# Interface mutations in a minibinder against an actinomycete NUDIX protein

A helical glycine marks the binding site on this NUDIX domain-containing protein from Actinomycetes. Having no side chain, it leaves the target's backbone open to the strands of an 82-residue minibinder. Nothing here is measured: all structures and outcomes are computational predictions.

Target sequence: MEPSKHFGVYAVWRQDGRIVLVRKARGPYVGLLDLPGGSPEPGESELMTLRRELQEECGVELVRVVDSAVFEFQVDRDSFARSIDFTHSGVVSRVEVASDVVEDITAEDARGVVLATAADAGMFSPLVVEALRHFPDLAP

Starting binder sequence: KDKEPELNIVKLNIDGEIIEHPAYIRIKEDGTIEINLILEHKGDTIFIGITISEEAIEIRITVLTPKGRVTPYYYKYDLKNQ

Co-folded model of the target and the binder:
């Protein structure tokens, strides 16, 4: 199988005791709940990327980055248990945002925001699992 | 509106060891049953989700090892083609 790598910057925070996640439309985590974020576009700093992704995926303005963790992990199966050789790396940041998100509970398309708890744990992407290891006080 | 998930004790068999652990059980409006839990076992953190619908039983397990390796598992058992 052919190796692949992805670098991204991601945000984690709670709203009303829940973790703000997004449904994935594509990639190795398709169908799972994942952190909002993505890869820098040409010319973007990591902070610019994070601000853009939060606006695009969650409709919120980044106020500040509270803490950050660099991560790198290997994923050997996609969300349908097909064998892959995928390295996911990047930065996950605990953030504060200027407003609450609106949960999209009626649409299960790629861009739905979900306010998640431990009752959703089976749908957490590997990235969510990794972020909770770094920021265990954010665990639902 | 979906019901709030309820916490129940489940029994799991992990490598021959029986573990009793709380799990969240949610019954959706369409009758789909979701069972979710997060447990620690021998240093691993294991995220488990089971969805039971009229069409299938789906099982998702994500294992995070102490060394930071993340391994997802997914199993689907089609009920309409049995």

The glycine is target Gly122. Binder strands 2 to 4 face its helix, strands 4 and 5 reach a second helix around target Val129, and strand 6 runs beside the target strand and loop from Phe73 to Ala81. Each design carries mutations made to the incumbent, the best binder so far.

## Strands facing the Gly122 helix

The first design combines N36D, L37A and R69K. On strand 3, binder Asn36 hydrogen-bonds to the backbone of target Ala119 and Gly122, and Leu37 grazes target Ala121. Binder Arg69, on strand 6, grazes target Asp76. The combination is predicted to strongly disfavor binding. No reliable binding mode emerges. Aspartate cannot donate hydrogen bonds as asparagine does and would sit near the negative target Asp120, a plausible but unisolated cause.

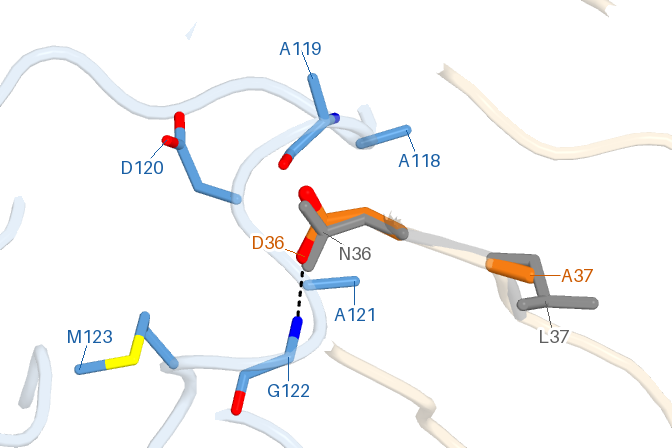
N36D and L37A beside target Ala118 to Met123, with old side chains gray, new ones orange and target residues blue. Throughout, dashed lines are the polar contacts of just the one model drawn; the text counts only contacts that most of the models share.

The next design carries L39G on strand 3 with F47S and G49A on strand 4. Binder Leu39 has no persistent target contact, Phe47 rests on target Phe124 and Val129, and Gly49 skims target Gly122. On this prediction, binding would be much stronger, and the design becomes the incumbent. Binder Ser47 and Ala49 both meet target Gly122, and Ala49 also reaches target Met123. New hydrogen bonds join binder Asn36 to the target Met123 backbone and binder Thr45 to target Arg133. Removing the bulky ring may let the sheet settle against the helix, although the mutations act together here.

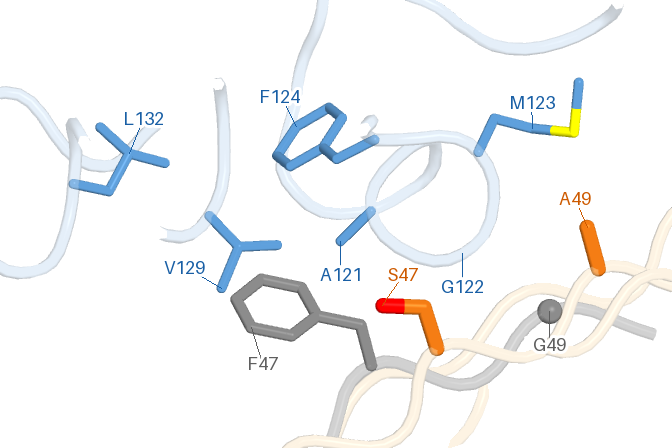
F47S and G49A with target Gly122, Met123, Phe124 and Val129.

Y24I replaces a strand 2 tyrosine that lies against target Ala118 and Ala119. Under this mutation, predicted affinity hardly moves, and the incumbent stays. Isoleucine covers the same alanines, suggesting that their methyl groups need no aromatic partner.

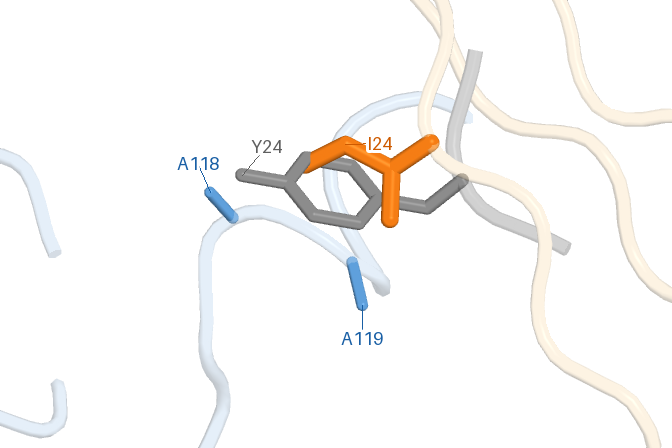
Y24I next to target Ala118 and Ala119.

Y24L, R26K and T45Y come together. Binder Tyr24 covers those alanines, Arg26 forms a salt bridge with target Asp120, and Thr45 touches target Val129 and hydrogen-bonds to target Arg133. Checked in silico, the set looks like a major downgrade. The binder cannot be placed with confidence, so the new contacts are unknown. Disturbed polar pairings or crowding by binder Tyr45 could be responsible.

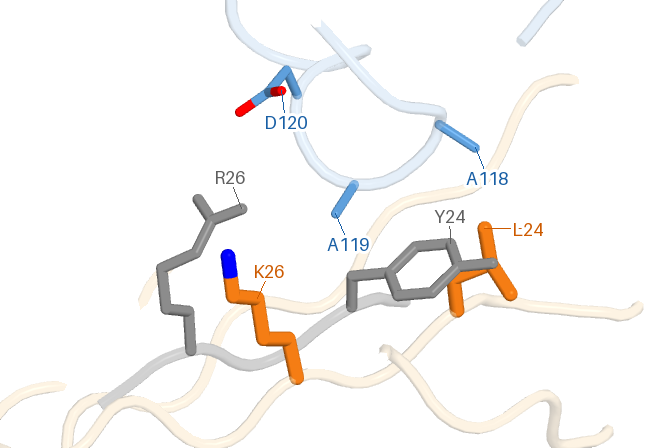
Y24L and R26K with target Ala118, Ala119 and Asp120.

Y24F removes only the hydroxyl from the ring over target Ala118 and Ala119. It renders the binder neither more nor less potent in predicted binding, and Tyr24 is retained. Phenylalanine keeps the same partners, so the hydroxyl appears dispensable.

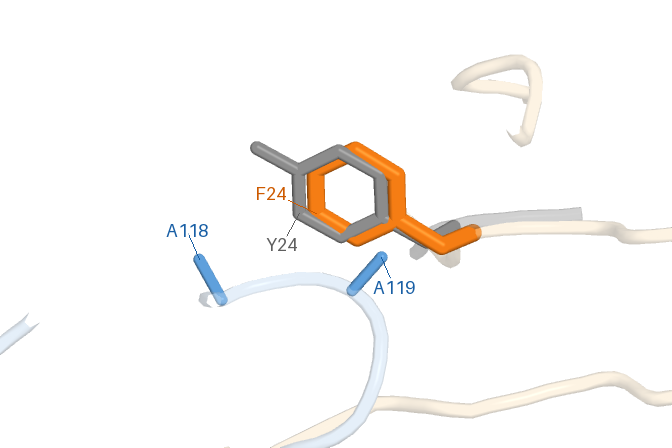
Y24F beside target Ala118 and Ala119.

## The paired strand and the central sheet

G68W adds a large ring on strand 6, where binder Gly68 makes a backbone-to-backbone hydrogen bond with target Gln74. The mutation heavily disfavors binding in the prediction and is dropped. Tryptophan keeps that bond and meets target Phe71, Glu72, Phe73 and Glu130, while binder Arg69 loses a salt bridge to target Asp76. The ring may nudge the sheet out of position, but the contacts do not clearly explain so large a loss.

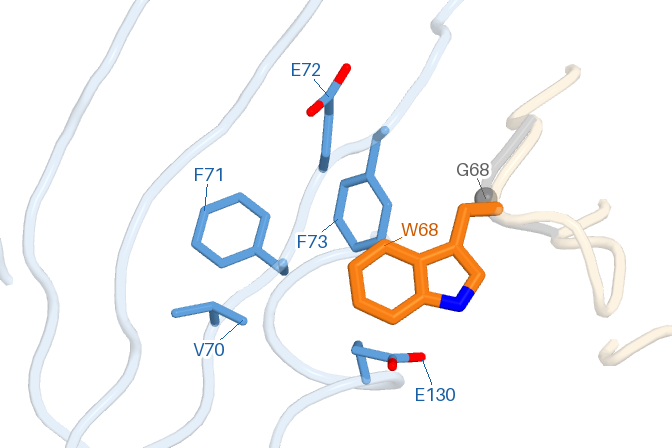
G68W among target Phe71, Glu72, Phe73 and Glu130.

S47M lengthens the strand 4 side chain that rests on target Gly122. On this prediction, it would make binding stronger, and it enters the incumbent. Methionine still touches the glycine and extends to target Val129. Its flexible, nonpolar chain probably fills space that serine leaves empty, without the rigid bulk of phenylalanine.

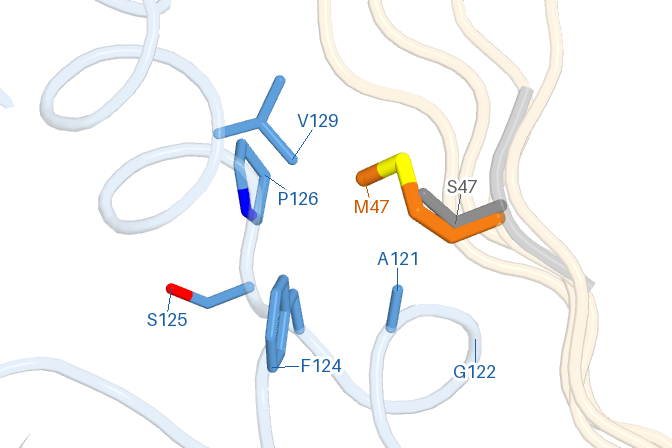
S47M with target Gly122, Phe124, Pro126 and Val129.

Another design joins Y24I, R60K and R69L. Binder Tyr24 covers target Ala118 and Ala119, Arg60 on strand 5 hydrogen-bonds to the target Val30 backbone, and Arg69 brushes target Gln74 and Asp76. Computed affinity moves sharply downward, and no dependable complex results. Because Y24I alone is neutral in an earlier background, suspicion falls on the other mutations. Lysine may lack the reach and hydrogen-bonding geometry of binder Arg60.

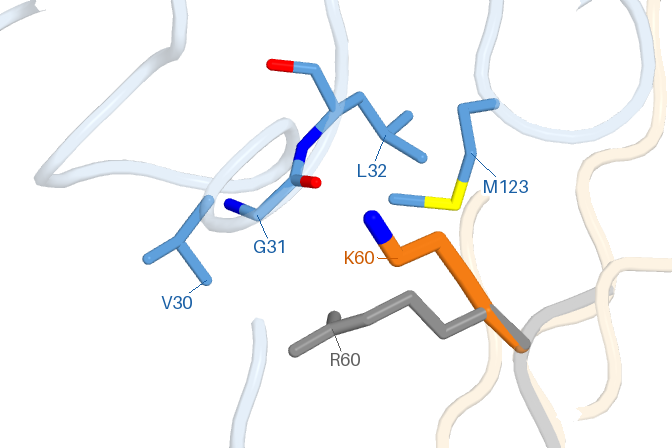
R60K laid onto the earlier design's pose, near target Val30, Gly31, Leu32 and Met123.

P72M replaces a strand 6 proline that leans on target Arg77. In silico it looks like an upgrade, and it is carried forward. Methionine reaches target Tyr29, Asp78 and Ser79. Binder Arg60 shifts its hydrogen bond from the target Val30 backbone to that of Ser79, and binder Tyr74 meets target Phe80. The longer side chain likely fits between the target loops, and removing proline may also relax the strand.

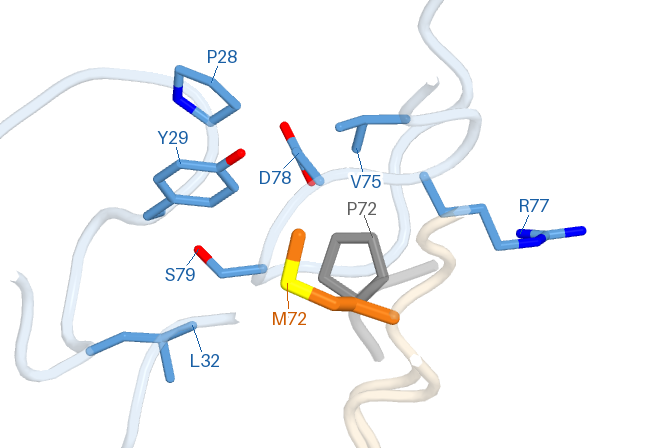
P72M among target Tyr29, Arg77, Asp78 and Ser79.

A49G removes the methyl group that sits against target Gly122 and Met123. The reversion leaves predicted binding potency about the same, so binder Ala49 stays. Glycine makes only glancing contact with those residues. This suggests that the earlier gain from L39G, F47S and G49A owes more to position 39 or 47.

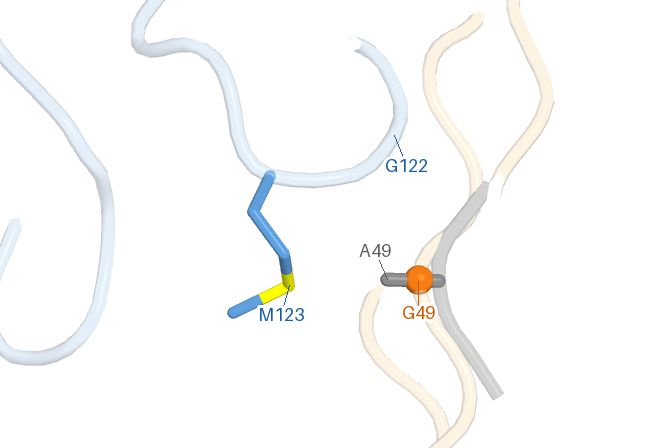
A49G opposite target Gly122 and Met123.

## The surface around target Phe73 and Glu130

L64K puts a charge on strand 5, where leucine contacts target Phe73, Pro126, Val129 and Arg133. Its modelled influence on binding is neutral, and the incumbent is unchanged. Lysine keeps much of the packing and forms a salt bridge with target Glu130. It also lies near the positive target Arg133, which loses its hydrogen bond to binder Thr45, so gains and costs may cancel.

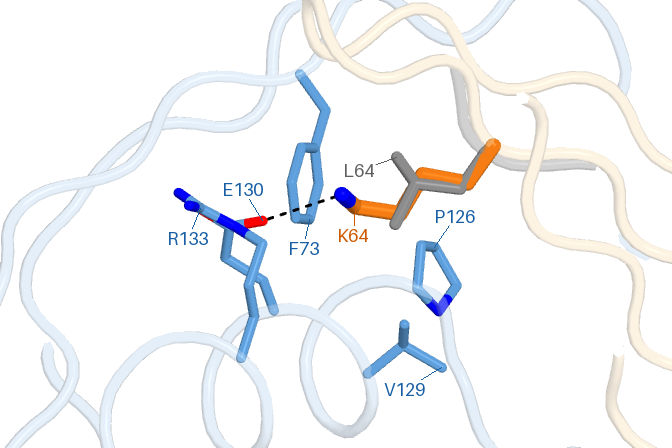
L64K with target Phe73, Pro126, Val129, Glu130 and Arg133.

M47E, I48Y and L64F alter strands 4 and 5. Binder Met47 spans target Gly122 and Val129, Ile48 only skims that glycine, and Leu64 covers the patch just described. On this prediction, binding would be far weaker. Binder Glu47 lies against target Gly122, Phe124 and Val129, while Tyr48 remains peripheral. Binder Phe64 lacks leucine's contacts with target Phe73 and Arg133. Burying a carboxylate on a nonpolar surface is a likely cost, though either ring could contribute.

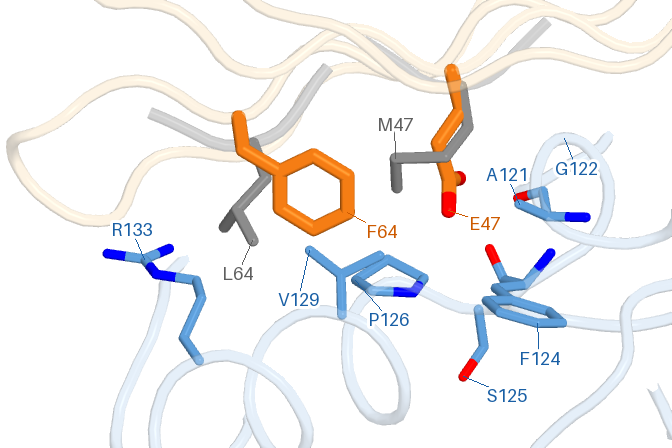
L64F and M47E near target Gly122, Phe124, Val129 and Arg133.

G68E places an acid at the binder glycine whose backbone pairs with target Gln74. Under this mutation, expected affinity stays level, and glycine is kept. Glutamate preserves the pairing and touches target Phe73, but approaches the like-charged target Glu130. Repulsion may offset the added packing, and the position seems to accept a slimmer side chain than tryptophan.

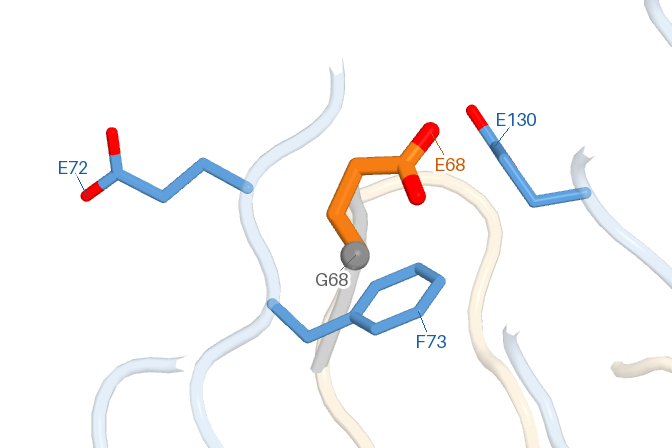
G68E beside target Glu72, Phe73 and Glu130.

G68R, V70W and M72H all fall on strand 6. Binder Gly68 pairs with target Gln74. Binder Val70 pairs with the backbone of target Gln74 and Asp76 and contacts target Phe73, Val75 and Pro126, while binder Met72 meets target Tyr29, Asp78 and Ser79. Checked computationally, the design looks like a downgrade. Binder Arg68 and Trp70 both make polar contacts with target Glu130, but Arg68 loses the backbone pairing and His72 misses target Tyr29. Binder Leu64 also leaves target Phe73 and Pro126, possibly displaced by the tryptophan.

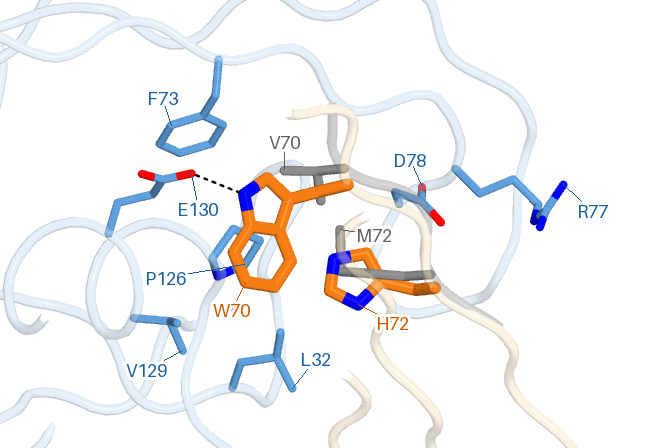
V70W and M72H with target Phe73, Arg77, Asp78, Pro126 and Glu130.

## Side chains between target Ala121 and Val129

I38L moves the branch point of a strand 3 side chain that rests on target Ala121. The modelled binder is no more or less potent at binding, and isoleucine remains. Leucine touches the same alanine, so either aliphatic shape appears adequate.

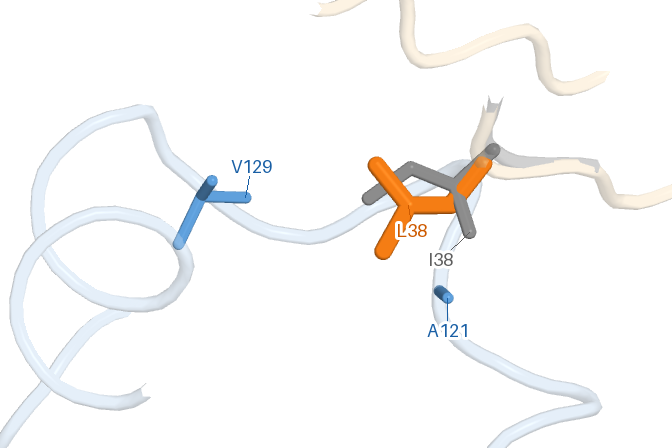
I38L with target Ala121 and Val129.

M47Y introduces a ring where methionine contacts target Gly122 and Val129. The mutation is predicted to disfavor binding and is not adopted. Tyrosine keeps those partners, but the hydrogen bonds from binder Asn36 to target Met123 and from binder Thr45 to target Arg133 disappear. A rigid ring may prop the surfaces apart, consistent with the gain in the design that removes Phe47.

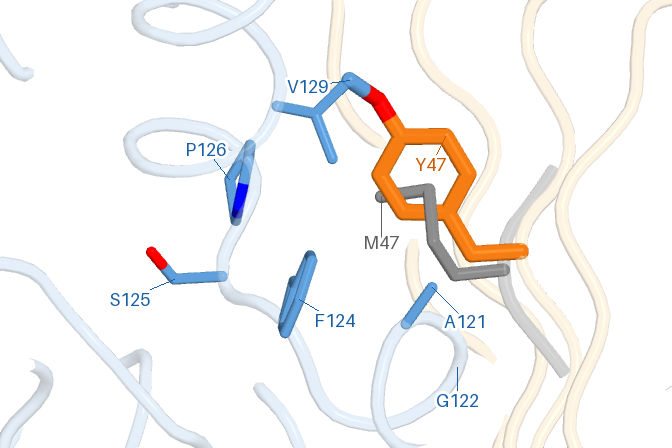
M47Y among target Gly122, Phe124, Pro126 and Val129.

## Along the target strand and its adjoining loop

R69G strips a strand 6 side chain that has only marginal contact with target Gln74. On this prediction, binding would be essentially no different, and the incumbent stands. Glycine is equally marginal, implying that the arginine contributes little in this background.

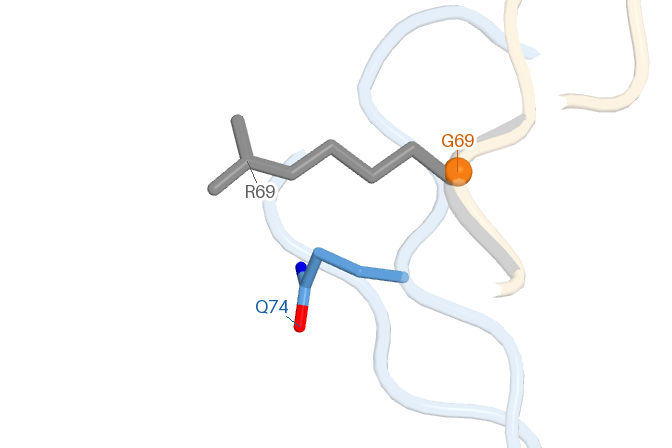
R69G beside target Gln74.

I48S, R60M and V70W span strands 4 to 6. Binder Ile48 grazes target Gly122, and Arg60 hydrogen-bonds to the target Ser79 backbone while lying against target Phe80 and Met123. Binder Val70 sits on target Phe73, Val75 and Pro126. Under these mutations, predicted affinity falls steeply. Binder Ser48 stays peripheral, and Met60 touches target Leu32 and Met123 without replacing the hydrogen bond. Binder Trp70 again reaches target Glu130 as Leu64 loses target Phe73 and Pro126. A lost polar anchor, crowding and a fold loosened by serine are all plausible causes.

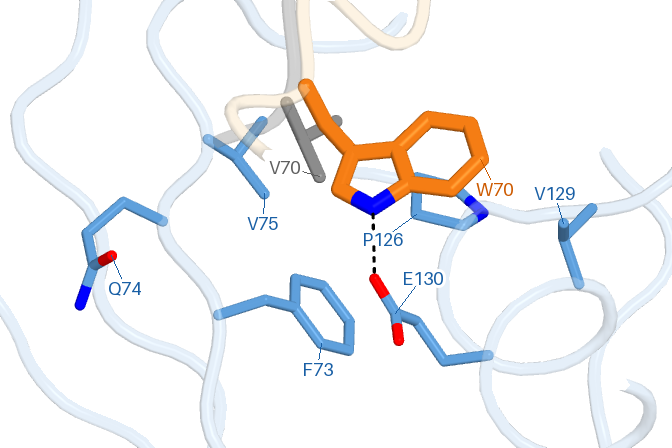
V70W with target Phe73, Val75, Pro126, Val129 and Glu130.

## What the target wants from a binder

The best design is the incumbent established by P72M, which differs from the start by L39G, F47M, G49A and P72M. Its interface is modelled with confidence, and its predicted binding is far better than that of the starting binder.

Final binder sequence: KDKEPELNIVKLNIDGEIIEHPAYIRIKEDGTIEINLIGEHKGDTIMIAITISEEAIEIRITVLTPKGRVTMYYYKYDLKNQ

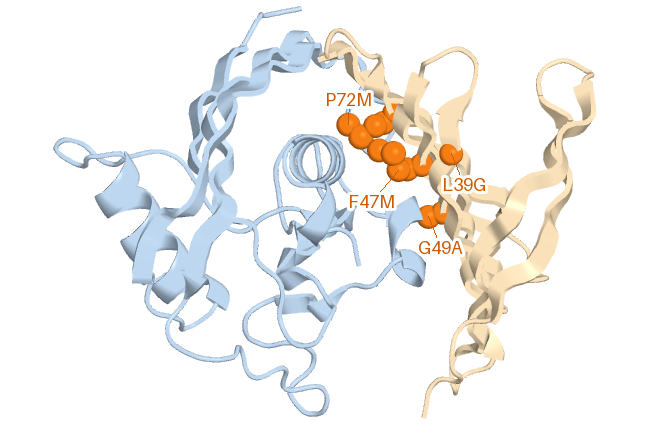
The whole final complex, with the target pale blue, the binder pale orange and side chains that differ from the start as orange spheres.

The predictions favor a sheet that lies close against target Gly122, with flexible, nonpolar side chains filling the nearby spaces. The clearest evidence supports methionine at binder position 47, reaching target Val129, and at position 72, reaching target Tyr29 and the loop at Asp78 and Ser79. Binder Gly68 and Val70 pair with the target strand, while Val70 and Leu64 cover target Phe73 and Pro126.

The favored design also keeps polar links from binder Asn36 and Arg60 to the target backbone, from binder Arg26 to target Asp120, and from binder Thr45 to target Arg133. Designs that replace these residues fare much worse, although each carries other mutations too. Binder positions 24, 38, 49 and 69 tolerate the single substitutions tried, as position 64 tolerates lysine.

The predictions argue against aromatic bulk at binder position 47 and tryptophan at 68, and less directly against an acid at 47 or tryptophan at 70. No design that adds a salt bridge or hydrogen bond to target Glu130 improves predicted binding, so extra contacts appear to help only when the rest of the sheet stays well seated.